# Shaping a minibinder against a Pseudomonas death-on-curing toxin

The starting design is an 82-residue minibinder with two helices at the interface. Its second helix lies along a largely hydrophobic face of the target, a Pseudomonas death-on-curing family toxin from a type II toxin-antitoxin system. Its first helix adds packing and salt bridges near the toxin's C-terminal end.

Target: MSDVLLRSINWLSETDIASLNNNLIDAQTPSEPIGVLSLSGLSSAQSRAIQYQHYTSANDIFILGAVFSEALVQNHPFFNANKRTAAAAVMVFLLINGMMLKAPWEQVVDMFEGLAKHVYDIDDFTCWLKHWSVKFDVSKLDELAEEAYNNNKTLKDKFHKT

Starting design: DVEEELEAFLKKYSKRLKRRFPSLYELIKKFKRSFSSSSSSSVFRLAIRILILLVILYMTKFWARYTREKWKRRAFRRSLEN

Here is the predicted structure of the unmutated complex.
């Protein structure tokens, strides 16, 4: 019984995070170079929340997601799109752990700029994640994909090539 | 429960994914074939890849709107300079 509660955290790998960075740049700013600036920075950021959980025995996905995503912002592991990658990473992390972040996009921009500038601390970020997250509903991903597809010419071109 | 939700999503939208996202569909099919005799964890890894792409699509909608608003503010400021 207690084992189920303690072992249910699903983590993104370094490869998953790099895939987020690659795909964000390809979809949004394809003129920006793709690449890992600091492999040790990426590895450290990926493992930061895992180590935090181990040390503190935390099982709150919001504090774990906050630690994970903030580490990506601070470590700057990629040449480009580090803040966007950190935002995407926490969104996917929450989804694979049963929650969906539904924050207004202007607040997403503000939160990640503020994290980079040290305006917000980890507790601010954790509370913000809790406030804007709802239980994951697979049917809403269909709506998201259709809206994003219809409003993004570059993604339409990429997915329609063949 | 997350795994169950993701499998239901994959089953429901496979035809639509094939038509609208042929490159994504072929990637999913390739990995499903590789892990067809595997545990539910292999399906989970495929689902993570799909969720990554869906989050990218979602964020790209907001990114496009954000850049348009910044462009409008820059154009307005330049108008005032003339």

All structures and binding outcomes here come from computation, not measurement. Each mutant is built on the running best and compared with it.

## Leu6Gln/Phe44Met/Ile48Asn/Met59Tyr

Binder Leu6 and Ile48 only graze the target, Phe44 rests on target Asn10 and Ile96, and Met59 sits among target Leu24, Arg84, Ala88 and Met91. What does replacing all four do?

Prediction: The combination is computed to be highly unfavorable, and no reliable pose emerges. Added polarity or crowding at position 59 could be responsible, but no mutation is isolated.

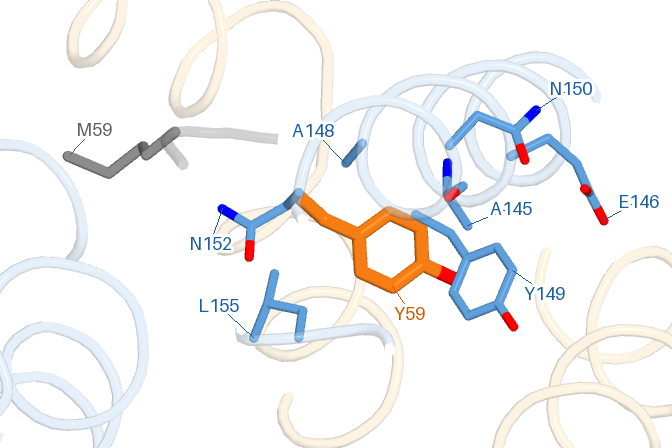
Met59Tyr overlaid on the earlier pose, with the old side chain gray, the new one orange and target residues, including Ala145, Ala148 and Tyr149, blue. Here and below, any dashes link polar atoms that lie close in one sampled model; only those that persist from model to model count as bonds in the text.

## Phe9Ala

Binder Phe9 lies against target Val138, Leu141 and Asp142. Does its ring matter?

Prediction: The mutation is predicted to be tolerated, with about the same result, and is not kept. Alanine makes no steady contact, but the pose shifts and binder Phe31 reaches target Phe159, perhaps compensating.

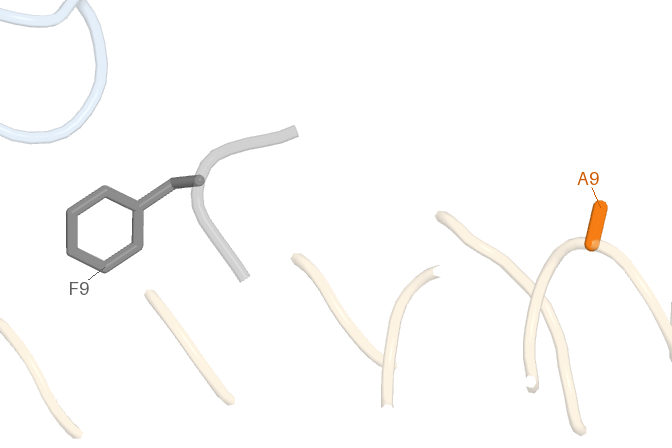
Phe9Ala, with no target residue near enough to draw.

## Val55Gln

Binder Val55 nestles against target Ala88, Met91 and Val92. How does glutamine fare here?

Prediction: Computed binding goes down sharply, and the binder cannot be placed with confidence. A longer, polar side chain probably finds neither room nor hydrogen-bond partners in this nonpolar patch.

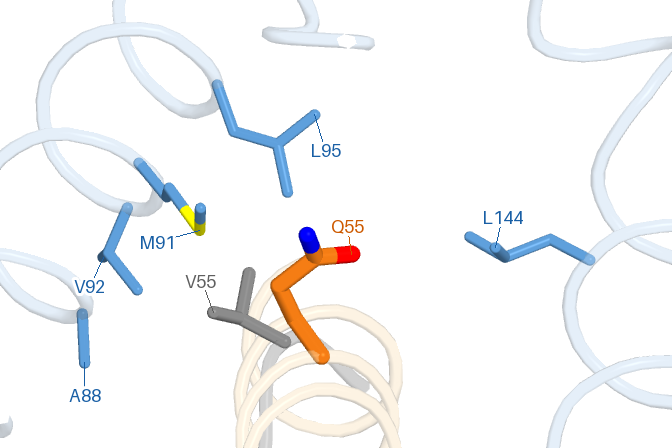
Val55Gln with target Ala88, Met91 and Val92.

## Leu51Gln

Binder Leu51 touches target Leu95. What follows when an amide of similar size replaces it?

Prediction: This mutant scores far below the running best and has no dependable pose. Burying a polar group among hydrocarbons likely costs its bonds to water with little return.

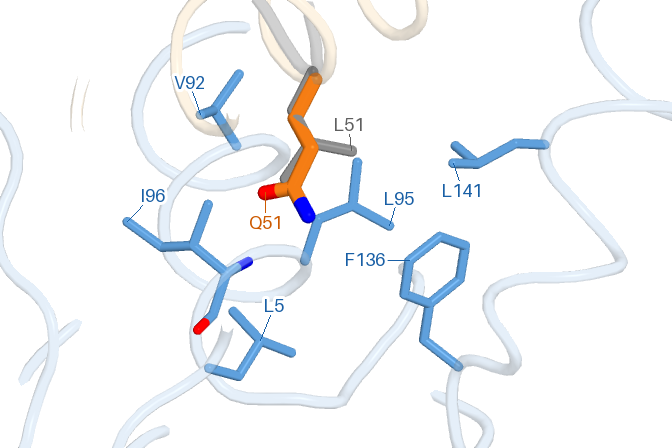
Leu51Gln with target Val92, Leu95 and Ile96.

## Tyr13Trp/Leu51Thr/Leu57Arg/Phe62Leu

Binder Tyr13 hydrogen-bonds to target Asp142. Binder Leu51 packs on target Leu95, Leu57 on target Ala148 and Leu155, and Phe62 on target Trp105. How do the replacements add up?

Prediction: Predicted affinity decreases. In a shifted pose, binder Thr51 meets target Val92, Leu95 and Ile96, and Leu62 still touches target Trp105, but Trp13 and Arg57 have no steady partners. Those losses may contribute, though their effects cannot be separated.

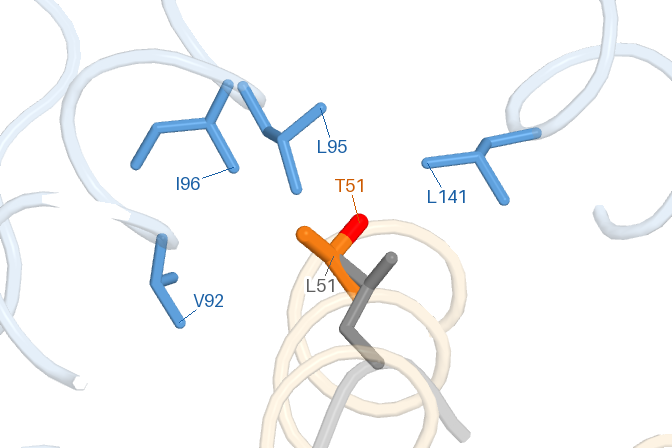
Leu51Thr with target Val92, Leu95, Ile96 and Leu141.

## Ile56Val

Binder Ile56 contacts target Leu20, Asn23 and Leu24. What is the effect of removing one carbon?

Prediction: The mutation is predicted to be advantageous, and this mutant becomes the running best. Valine keeps target Asn23 and Leu24, while binder Thr60 gains target Ala27, although binder Phe21 and Tyr66 lose some packing. The smaller side chain may let the helix settle more comfortably.

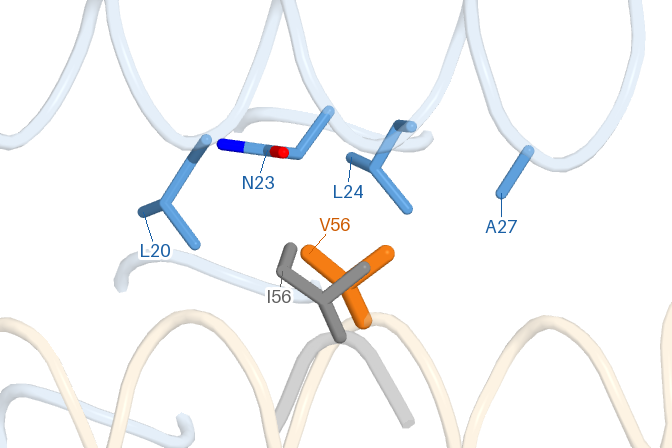
Ile56Val with target Leu20, Asn23, Leu24 and Ala27.

## Arg20Tyr/Phe44Met/Lys61Tyr/Arg68Tyr

Binder Arg20 and Lys61 form salt bridges with target Glu146 and Glu147, respectively. Binder Phe44 touches target Asn10, and Arg68 has no steady contact. What happens with all four positions changed?

Prediction: Computed binding goes up, and all four mutations are carried forward. The pose shifts, with binder Tyr20 hydrogen-bonding to target Asp26 and the Asn23 backbone and packing on Ala27. Binder Met44 meets target Leu5, Asn10 and Ile96, Tyr61 meets target Asn151 and Leu155, and Tyr68 meets target Phe159.

Binder Leu10 also reaches target Phe159, and Arg16 reaches target Ala27 and Pro30. Broader packing plausibly outweighs the lost salt bridges, but the credit belongs to the group.

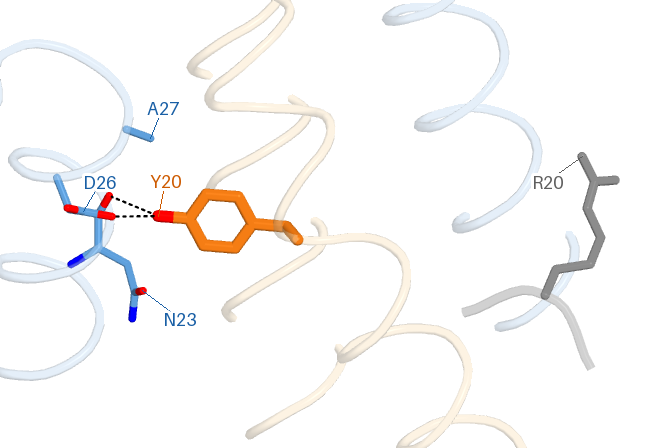
Arg20Tyr with target Asn23, Asp26 and Ala27.

## Phe62Trp

Binder Phe62 rests on target Trp105. How does a larger ring compare?

Prediction: It scores below the running best. Tryptophan retains the contact, but the pose moves and binder Leu10 and Arg16 lose their packing. Extra bulk here may disturb the fit elsewhere.

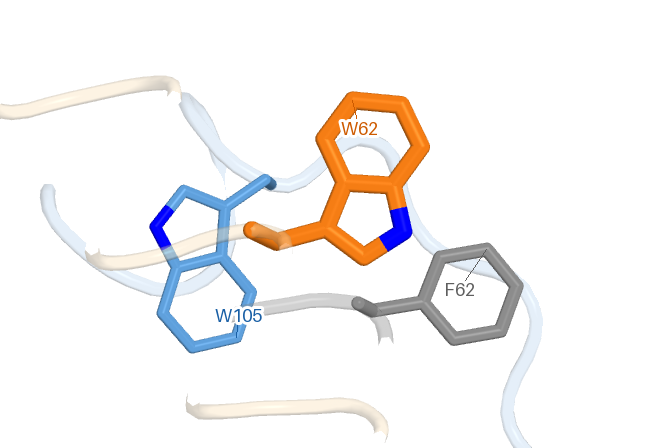
Phe62Trp with target Trp105.

## Ser40Val

Binder Ser40 just brushes target Val4. What does a nonpolar side chain do there?

Prediction: The change is computed to be unfavorable. The binder repositions, bringing Val40 against target Ala145 and Tyr149, while binder Leu10 and Arg16 lose their packing. The new contacts apparently do not repay that loss.

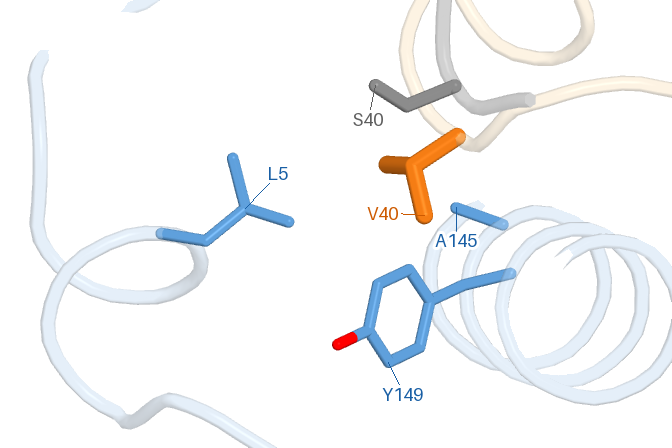
Ser40Val with target Leu5, Ala145 and Tyr149.

## Ser14Trp

Binder Ser14 makes only glancing contact with target Lys156. How does tryptophan fare in its place?

Prediction: Predicted affinity decreases. Tryptophan finds no steady partner, and the first helix shifts, gaining contacts with target Ala145 and Phe136 but losing those of binder Leu10 and Arg16. The ring may be too large for the previous arrangement.

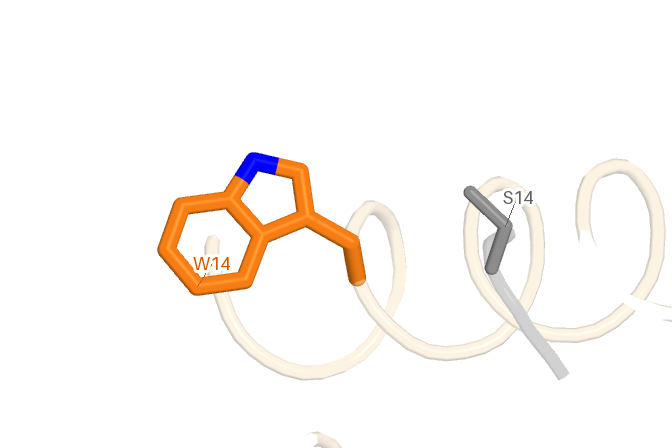
Ser14Trp, with no target residue within drawing range.

## Trp63Tyr

Binder Trp63 packs against target Gln28. Does a smaller aromatic change anything?

Prediction: This mutant scores above the running best and replaces it. Tyrosine keeps the contact. Binder Tyr13 and Arg16 gain hydrogen bonds to the target's Gln28 backbone, and the binder's Ser14 backbone bonds to target Asn152, while binder Arg19 loses a salt bridge with target Asp26. The slimmer ring may give the first helix room to approach.

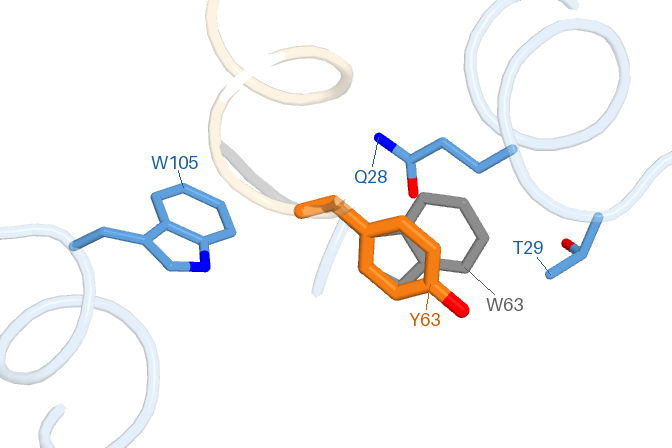
Trp63Tyr with target Gln28, Thr29 and Trp105.

## Glu3Arg

Binder Glu3 has no steady target contact. Does reversing its charge matter?

Prediction: Computed binding goes down. Arginine is likewise unpartnered, yet the pose shifts, separating binder Leu10 from target Phe159 and binder Tyr13 from target Gln28. Local contacts do not explain the shift.

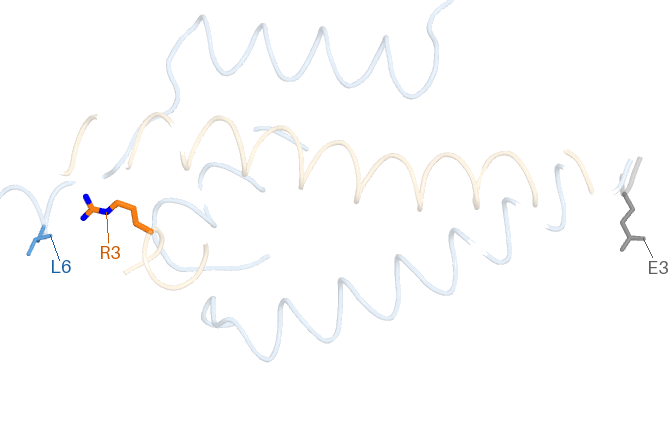
Glu3Arg with target Leu6.

## Arg16Val/Phe21Met/Ile48Tyr/Met59Arg

Binder Arg16 hydrogen-bonds to the target backbone at Ala27 and Gln28. Binder Phe21 packs on target Ala148, Tyr149 and Asn152, and Ile48 on target Asp16 and Ile96. Binder Met59 sits in a pocket including target Leu24, Ala88, Met91 and Trp105. What comes of exchanging them together?

Prediction: The set is predicted to be severely damaging, leaving no trustworthy pose. Valine cannot make arginine's side-chain hydrogen bonds, and Arg59 would bring charge into a mostly nonpolar pocket. Either could contribute, as could the other mutations.

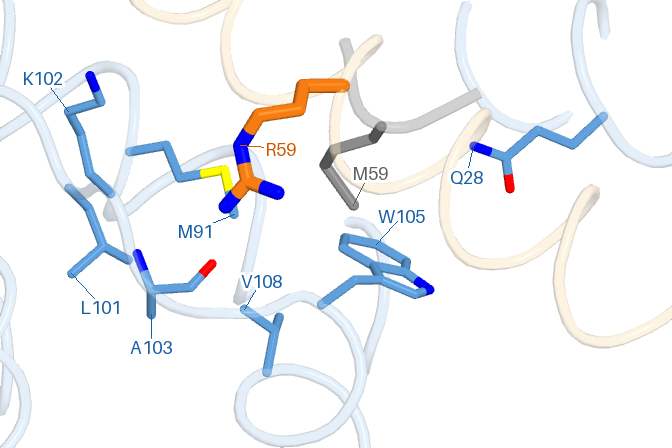
Met59Arg overlaid on the earlier pose, with target Gln28, Met91 and Trp105.

## Leu10Phe/Tyr20Phe/Tyr61Lys/Phe62Leu

Binder Leu10 touches target Leu155 and Phe159, and Tyr20 hydrogen-bonds to target Asn23 and Asp26. Binder Tyr61 lies on target Asn151 and Leu155, and Phe62 on target Trp105. How does this combination compare?

Prediction: Predicted affinity decreases greatly. Binder Phe10 and Lys61 lack steady contacts, Phe20 moves to target Tyr149, and Leu62 stays on target Trp105. Binder Tyr13 and Ser14 also lose their hydrogen bonds. Removing Tyr20's hydroxyl may help unseat the first helix, but that mutation is not tested alone.

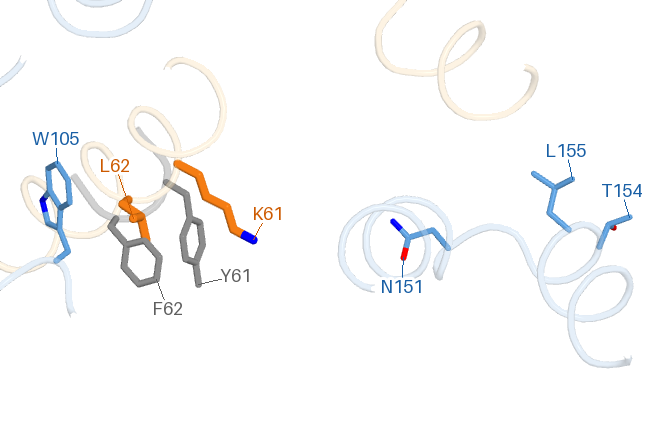
Tyr61Lys and Phe62Leu with target Trp105, Asn151, Thr154 and Leu155.

## Leu24Met

Binder Leu24 packs on target Ala145. What does an unbranched hydrophobic side chain do?

Prediction: It scores far below the running best. Methionine holds no steady contact, and binder Leu10 and Tyr13 lose their partners as the pose shifts. Leucine's shape may help seat the helix, though the contacts do not fully explain so large a drop.

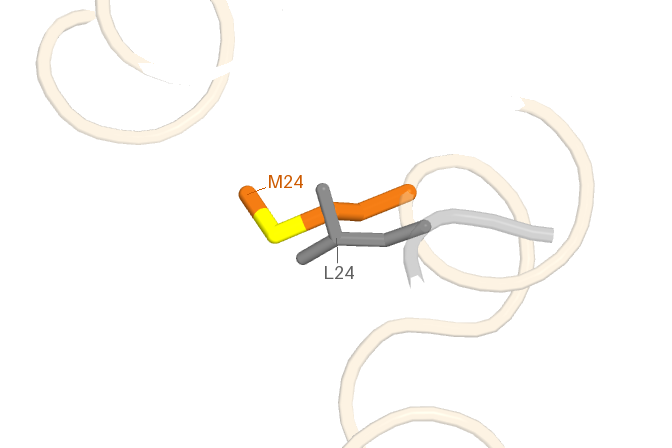
Leu24Met, with no target residue close enough to show.

## Phe62Glu

Binder Phe62 still lies against target Trp105. What if it becomes an acid?

Prediction: The mutation is predicted to be damaging. Glutamate still touches target Trp105, and binder Arg65 gains a salt bridge with target Glu106. However, binder Tyr13 and Ser14 lose hydrogen bonds, and Tyr68 leaves target Phe159. Given the tryptophan result, this site seems to favor a nonpolar ring of moderate size.

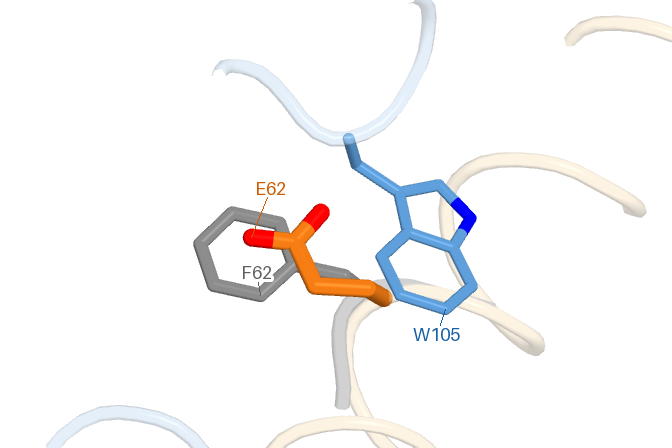
Phe62Glu with target Trp105.

## The final design

The overall best carries Arg20Tyr/Phe44Met/Ile56Val/Lys61Tyr/Trp63Tyr/Arg68Tyr. It scores far above the start, and its predicted interface is confident.

Final design: DVEEELEAFLKKYSKRLKRYFPSLYELIKKFKRSFSSSSSSSVMRLAIRILILLVVLYMTYFYARYTYEKWKRRAFRRSLEN

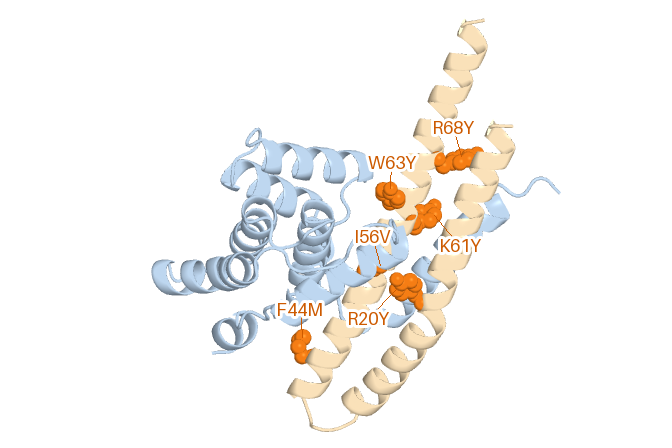
The final complex, with the target pale blue, the binder pale orange and side chains that differ from the start as orange spheres.

## What this target wants

The predictions favor a hydrophobic core on the binder's second helix, with Leu51 against target Leu95 and Phe136, and Val55 against target Ala88, Met91 and Val92. Glutamine is best avoided at both. Binder Met59 fills the neighboring pocket, although its replacements are tested only in groups.

Moderate size is favored nearby: valine over isoleucine at binder position 56, tyrosine over tryptophan at 63, and phenylalanine over tryptophan or glutamate at 62. Tyrosines at 20, 61 and 68, with methionine at 44, are supported as a set.

On the first helix, the predictions favor leucine at 24 and an arrangement in which binder Leu10 reaches target Phe159 while Tyr13, Arg16 and Tyr20 hydrogen-bond along target Asn23 to Gln28. They disfavor tryptophan at 14, valine at 40 and arginine at 3, each of which shifts that arrangement even though the original residue has little or no contact with the target.